# Editing a minibinder against a NUDIX pyrophosphatase

The landmark of this site on a NUDIX pyrophosphatase is a loop tryptophan, which sits near a cluster of glutamates and a stretch of hydrophobic strand. All structures and binding effects below were computed, not measured.

Target sequence: MFRDRGHPPVQVVTCFLRRRGRVLILRRSEKVGTFRCRWAGVSGLIERGERPLDTALKEIREETGLRATDVELVREGPALPVPRPNFLVHPFLFEVKRGRVRLDWEHSELRWIRPPELRRFGTVPGLAEALLSVLAGK

Starting minibinder: MYEEVKPVQLPRTAPIVDLFRTGRISEAEFDALMGPLIAEVQAIAAAAESEYERMLLLFLDKEVKRGYFKAKKAYYRRRGLKYDWRQD

Computed backbone of the complex, before any changes:
């Protein structure tokens, strides 16, 4: 029937937090609705009327407890289509200047990894591409 | 930009969260009311006719769960206790 016909991609942010040359990845908990137990960056839906950077900072606060004053935007990468699921991902790189990550129910664990180590993890779709896109300019 | 989609009617959870936040229902009553509604949202998403609709419903599911877990965390904090979300 009319499944998936002509609908725009769901717009989301994906944020990589960096500290001392390592990036944060988070394991999605068993309580989340999608990609349970898969590794991801900080992520969330861009809601109507939100600018992508505002969504990024909101989700960073919700998922890690870090405030806007604890992080510094390094780069917003180009929007990246991810066809399964049909997403348009707005990737960001932030440097963590202070504070520590505090997880809640959405993630069961965290790792600070050097970027090449990402290949060792079972990730959500498109995570490696998103990471590469924001690291390319340093 | 997010197209206007005819809304799927989701269970109203905010009044239940408000009753619990203000102490008008117990934790047991809160869990008895919220558990089936969270399961219903998940079932509606699982039955969605398209992958697009399913993804939107699952992002909305996230917001319902944020309301639930924030209310539980606040409840335990007021009692000087740590909340272990893994048990719920």
């Amino acid at each position: 029937m009319f499944r998936d016909r002509g609908h725009p991609p769901v717009q989301v942010v994906t944020c990589f937090l960096r500290r001392r040359g390592r990036v944060l990845i988070l394991r999605r908990s068993e309580k989340v609705g999608t990609f349970r137990c898969r590794w991801a960056g900080v992520s969330g839906l861009i809601e109507r009327g939100e600018r992508p950077l505002d969504t990024a900072l909101k989700e960073i606060r919700e998922e890690t407890g870090l405030r806007a004053t604890d992080v510094e935007l390094v780069r917003e990468g180009p929007a990246l289509p991810v066809p399964r699921p049909n997403f348009l991902v707005h990737p960001f790189l932030f440097e963590v200047k202070r504070g520590r990550v505090r997880l809640d129910w959405e993630h069961s664990e965290l790792r600070w990894i050097r970027p090449p180590e990402l290949r060792r993890f079972g990730t959500v779709p498109g995570l490696a591409e998103a990471l590469l896109s924001v690291l390319a300019g340093k | 930009m997010y197209e206007e989609v005819k809304p799927v009617q989701l269970p109203r959870t905010a009044p239940i969260v408000d009753l619990f936040r203000t102490g008008r229902i117990s934790e047991a009553e809160f869990d008895a009311l919220m558990g089936p509604l969270i399961a219903e949202v998940q079932a509606i998403a699982a039955a969605a006719e398209s992958e697009y609709e399913r993804m939107l419903l699952l992002f909305l599911d996230k917001e319902v769960k944020r309301g639930y877990f924030k209310a539980k965390k606040a409840y335990y904090r007021r009692r000087g206790l740590k909340y272990d979300w893994r048990q719920d």

The binder docked mainly through helix 3, with its tail beside target W105. Every edit was to the binder and was compared with the parent, the best design up to that point.

## Round 1: Y52R and M55Q

Here's the takeaway for Y52R with M55Q: predicted binding deteriorated. In helix 3, Y52 had rested on target H7, P8 and V10, and M55 on target P85 and F87. The pose shifted, leaving R52 without a steady partner and Q55 grazing target L45. The lost packing probably mattered, though neither edit could be blamed alone.

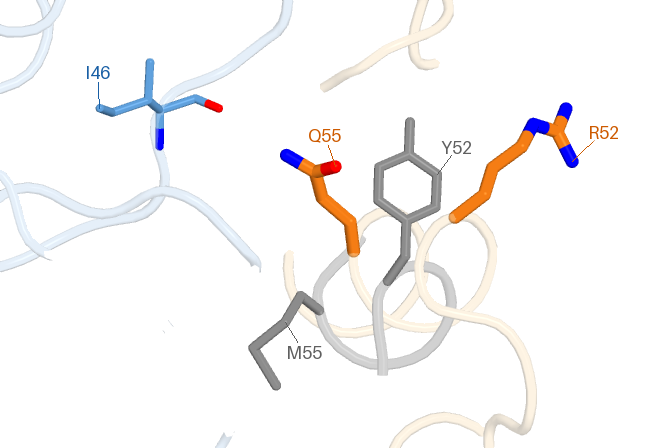
M55Q and Y52R near target I46, with the old binder laid onto the new pose (old side chains gray, new orange, target blue). Here and below, any dashes link polar atoms that lie close in one sampled model; the text goes by what most predictions agree on, which may be fewer bonds.

## Round 2: Y52S and R86L

Honestly, the Y52S/R86L mutant looked like a big step backward in the prediction. No reliable pose emerged. Serine is probably too small to cover target H7, P8 and V10, although the tail edit also replaced an arginine that had brushed target K31 and S108.

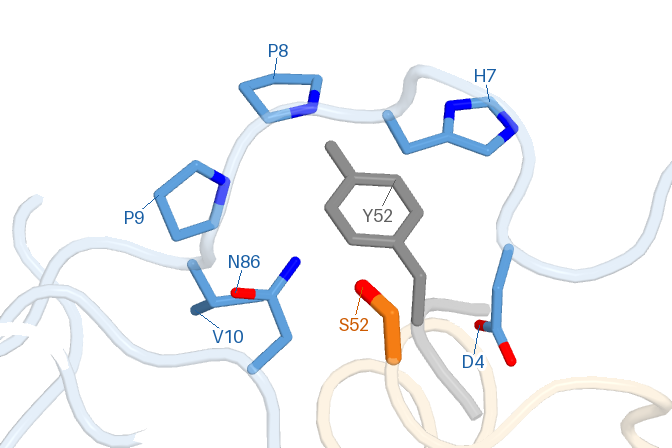
Y52S laid onto the earlier pose, with target H7, P8 and V10.

## Round 3: Q42E and F59L

Q42E plus F59L vs. the parent: predicted to be about equivalent. In helix 2, E42 turned a glancing contact with target R36 into a salt bridge. In helix 3, L59 only skimmed target V10 and L45, whereas F59 had packed against L45. Gain and loss may have cancelled, and the parent stayed.

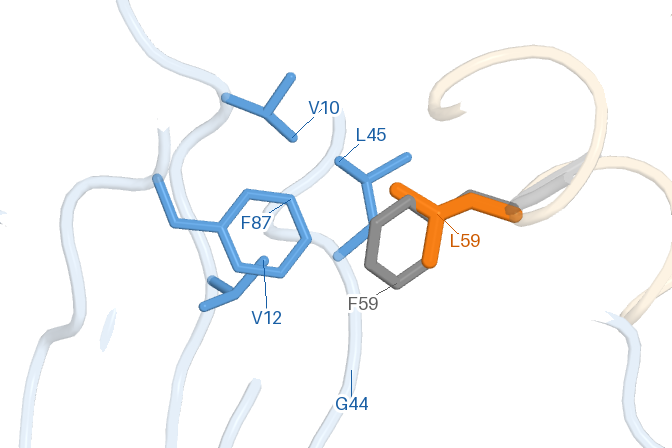
F59L among target V10, V12, L45 and F87.

## Round 4: R66V and K73M

If I had to sum up the prediction for R66V with K73M, it'd be "far worse." The model could not place the binder confidently. R66 had formed salt bridges with target E59, E63 and E106, and K73 with target D104. Stripping positive charge from helix 3 likely suited this acidic surface poorly.

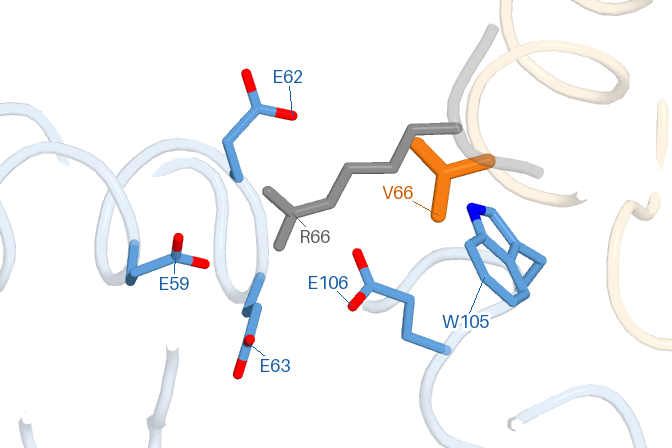
R66V laid onto the earlier pose, facing target E59, E63 and E106.

## Round 5: K62L and K65P

The predicted effect of K62L and K65P on binding was a large reduction. Docking became uncertain. K62 had paired with target E59, E63 and E106 and hydrogen-bonded to the backbone of target S43. K65 had bonded to the backbone of target K31. Neither replacement side chain can make those bonds, and proline may also have kinked helix 3.

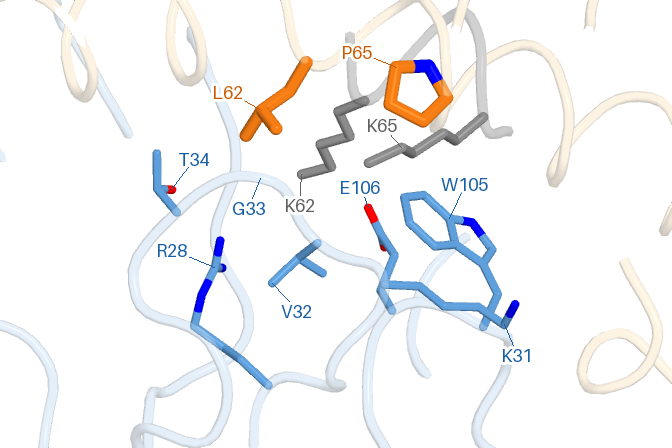
K62L and K65P near target K31, W105 and E106.

## Round 6: E63H and R66K

The takeaway for E63H with R66K was that modelled binding weakened. H63 removed a like-charge pairing with target E47. However, K66 gave up arginine's salt bridges and reached only target E62, which binder K70 no longer held. Positive charge alone seemed insufficient, perhaps because arginine's broad tip can engage several carboxylates.

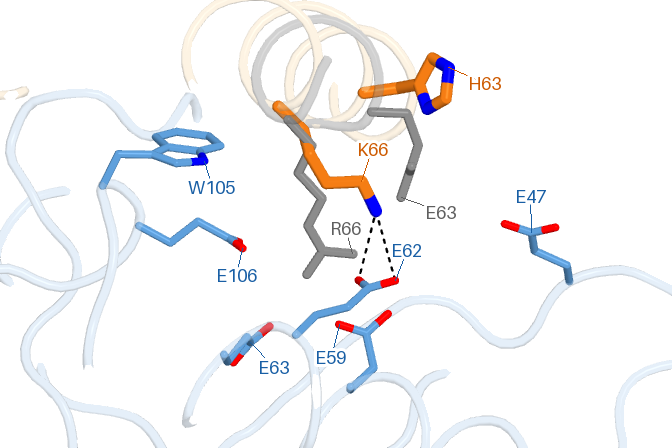
R66K and E63H with target E47, E59, E62, E63 and E106.

## Round 7: E49T and K62Y

The E49T/K62Y mutant looked like a computed step backward. Loop position 49 had no steady partner either way. Y62 lay against target V32, W105 and E106 and hydrogen-bonded to E106, but lysine's salt bridges were gone. The ring apparently could not make up for the charge.

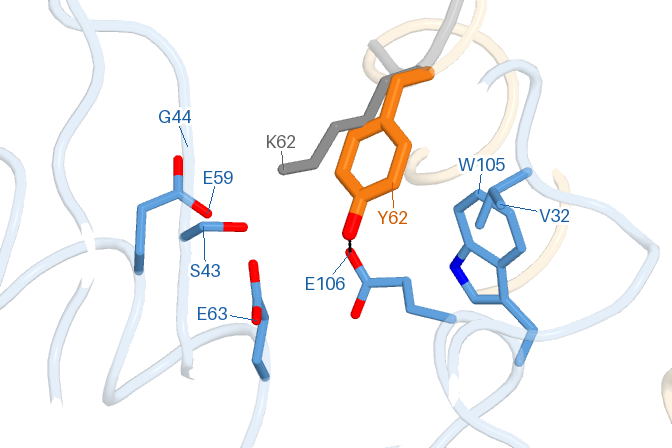
K62Y beside target V32, W105 and E106.

## Round 8: Y52I and F69Q

Y52I plus F69Q vs. the parent: much weaker in the model. I52 kept target V10 and reached N86, but let go of H7 and P8. In helix 3, Q69 still touched target W105, though without an aromatic face, and binder W85 slipped off target S29 and S108. Losing either ring could have contributed.

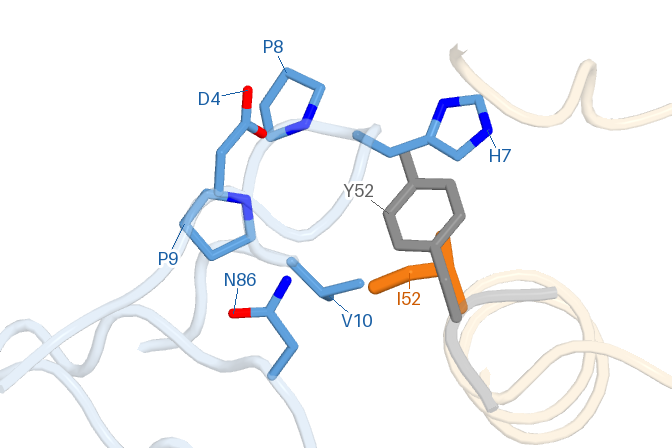
Y52I near target H7, P8, V10 and N86.

## Round 9: S50A and V64L

In a word, the prediction for S50A with V64L was "worse." Loop residue S50 had only grazed target D4, and A50 had no steady partner. Position 64, in helix 3, made no lasting target contact before or after. The contacts did not explain the drop.

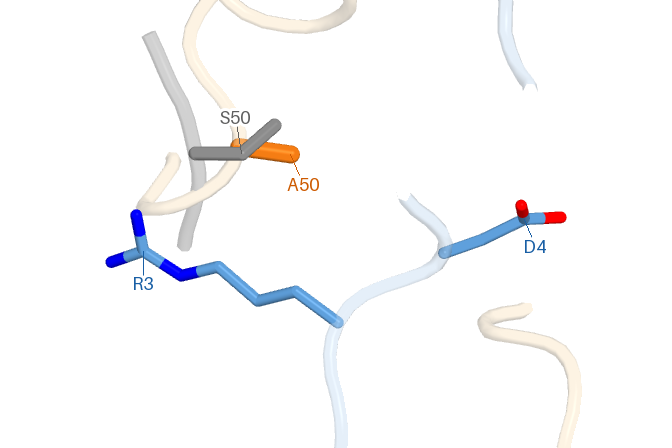
S50A near target R3 and D4.

## Round 10: Q9A and M55Q

The computed effect of Q9A and M55Q was an improvement, making this the new parent. Position 9, in helix 1, stayed off the target, and Q55 packed on target P85 and F87 as methionine had. Elsewhere, binder Y2 hydrogen-bonded to target E47, binder L56 met target L45, and binder F59 met target G44. The repulsion between binder E63 and target E47 also disappeared. The pair may have seated the binder more snugly.

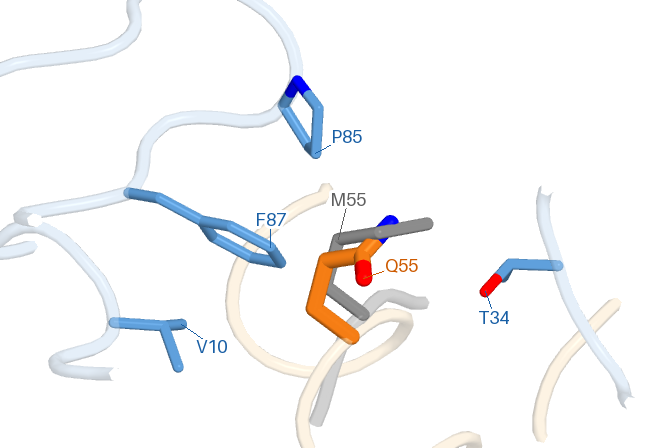
M55Q against target P85 and F87.

## Round 11: E49P and Y52R

Here's the takeaway for E49P with Y52R: predicted binding held steady. The light touch at position 49 moved from target F2 to R3. R52 lost tyrosine's packing on target H7 and V10, but kept P8 and added hydrogen bonds to D4 and P8. It looked like an even trade, and the parent remained.

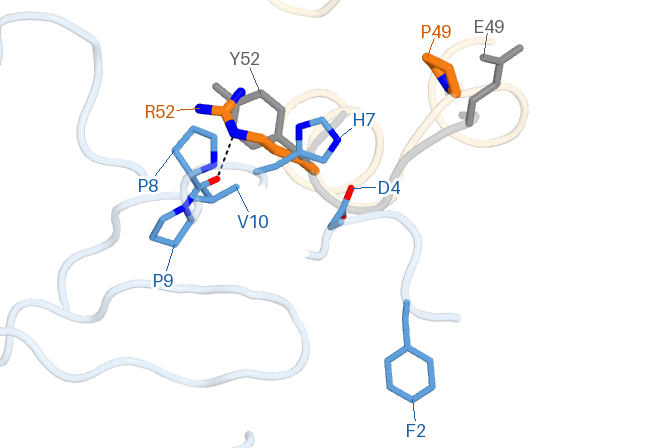
Y52R and E49P near target F2, D4, H7 and P8.

## Round 12: Y52R and D88S

Honestly, the modelled Y52R/D88S mutant looked like a wash. R52 covered target H7, P8 and V10 and bonded to the backbone of P8 and P9, while binder Y2 lost its bond to target E47. In the tail, S88 kept the hydrogen bond to target K31, which ran through the binder's backbone and so needed no aspartate. Neither edit was kept.

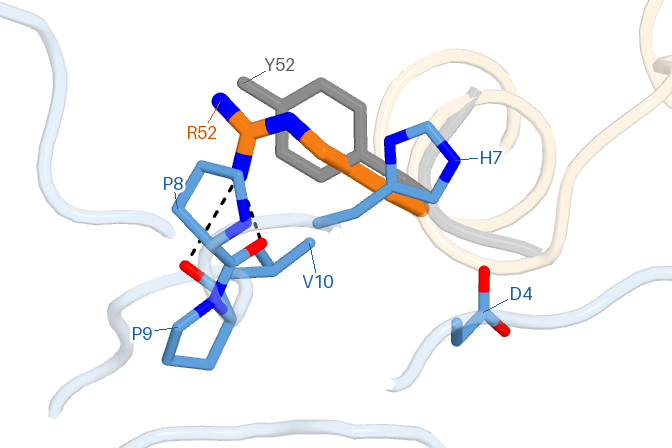
Y52R alongside target H7, P8, P9 and V10.

## Round 13: P15A and Y52R

P15A plus Y52R vs. the parent: predicted to be stronger, and both were carried forward. Position 15, in helix 1, had no steady target contact before or after. R52 packed on target H7 and P8 and hydrogen-bonded to D4 and P8, while binder K62 gained target W105. Since Y52R had been neutral in two other pairings, P15A may have helped indirectly, but it was never tested alone. The edits that lost in round 1 were now both in the parent, a sign that context mattered.

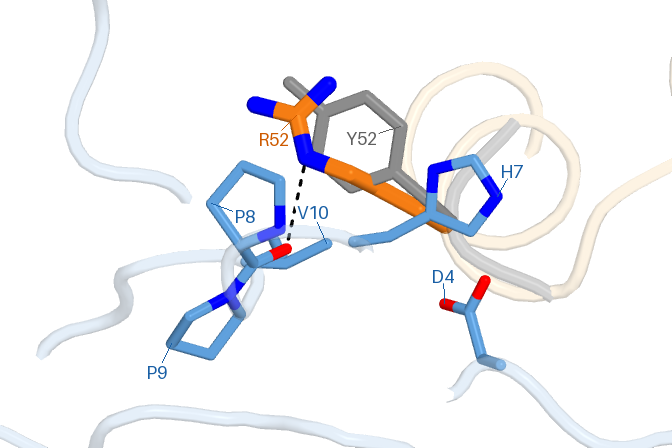
Y52R with target D4, H7 and P8.

## Round 14: K6E and F69Y

I'd sum up the prediction for K6E with F69Y as "much worse." No trustworthy pose was found. K6E put a negative charge where helix 1 had formed a salt bridge with target E47, and F69Y added a hydroxyl to a ring resting on target W105. Repulsion, crowding or both may have been responsible.

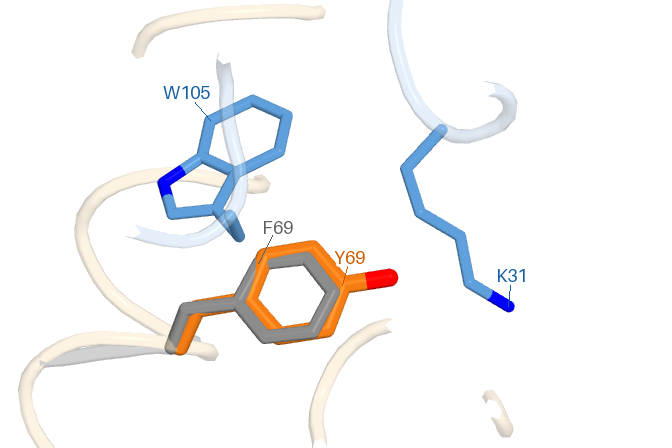
F69Y laid onto the earlier pose, near target K31 and W105.

## Round 15: E49V and W85V

The expected effect of E49V and W85V was a reduction in binding. Position 49 again lacked a steady partner. In the tail, W85 had spanned target S29, K31, D104, W105 and S108, whereas V85 reached only K31 and W105. The smaller footprint was the likely cause.

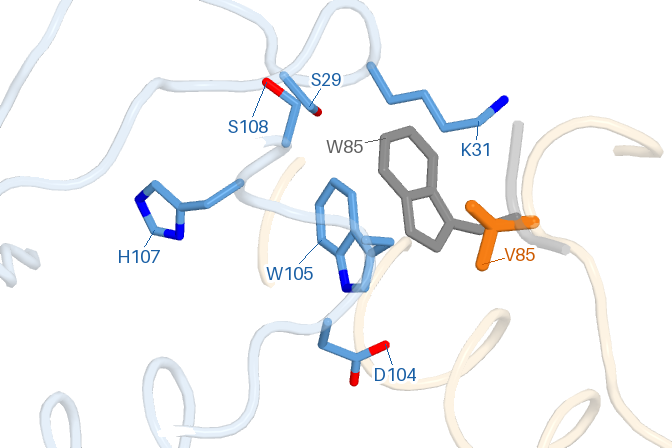
W85V among target S29, K31, D104, W105 and S108.

## Round 16: Q55Y and F59V

The takeaway for Q55Y with F59V was that computed binding deteriorated. Y55 kept target F87 and traded P85 for V10 and T34. F59 had covered target V12, G44, L45 and F87, but V59 held only L45. Binder K62 also lost its bond to target S43. Valine probably underfilled the hydrophobic patch, though the edits were not separated.

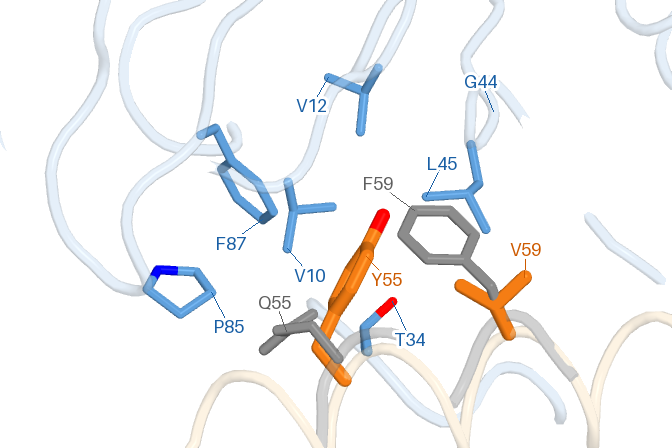
Q55Y and F59V over target V10, V12, L45 and F87.

## What this target wants from a binder

The best design came from round 13 and carried Q9A, P15A, Y52R and M55Q. It was predicted to bind far better than the start, with a confidently modelled interface.

Final sequence: MYEEVKPVALPRTAAIVDLFRTGRISEAEFDALMGPLIAEVQAIAAAAESERERQLLLFLDKEVKRGYFKAKKAYYRRRGLKYDWRQD

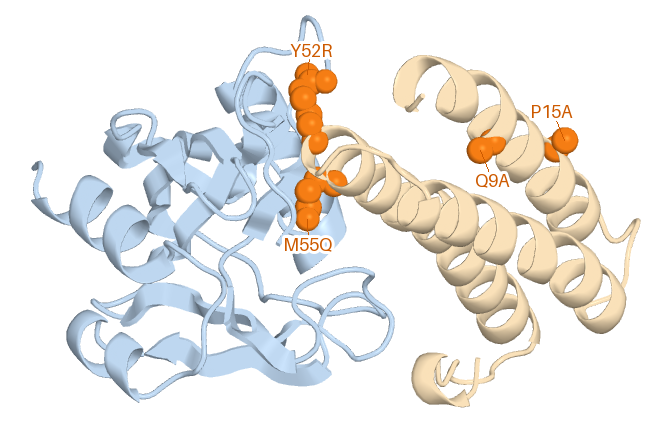
The final complex, with the target pale blue, the binder pale orange and the changed side chains as orange spheres.

The predictions favored positive charge facing the target's glutamates: binder K62 and R66 at E59, E63 and E106, binder K70 at E62, and binder K6 at E47. Around target W105, they favored keeping binder F69, W85 and K65. Binder F59 and L56 supplied hydrophobic bulk over the strands, while Q55 covered target P85 and F87. Binder position 52 did best with arginine or tyrosine, both long enough to lie along target H7 and P8.

The predictions argued against neutralizing or reversing those charges, swapping R66 for lysine, putting proline in helix 3, or cutting positions 52, 59 and 85 down to small side chains. Because every edit came paired with another, these are inferred preferences rather than isolated effects.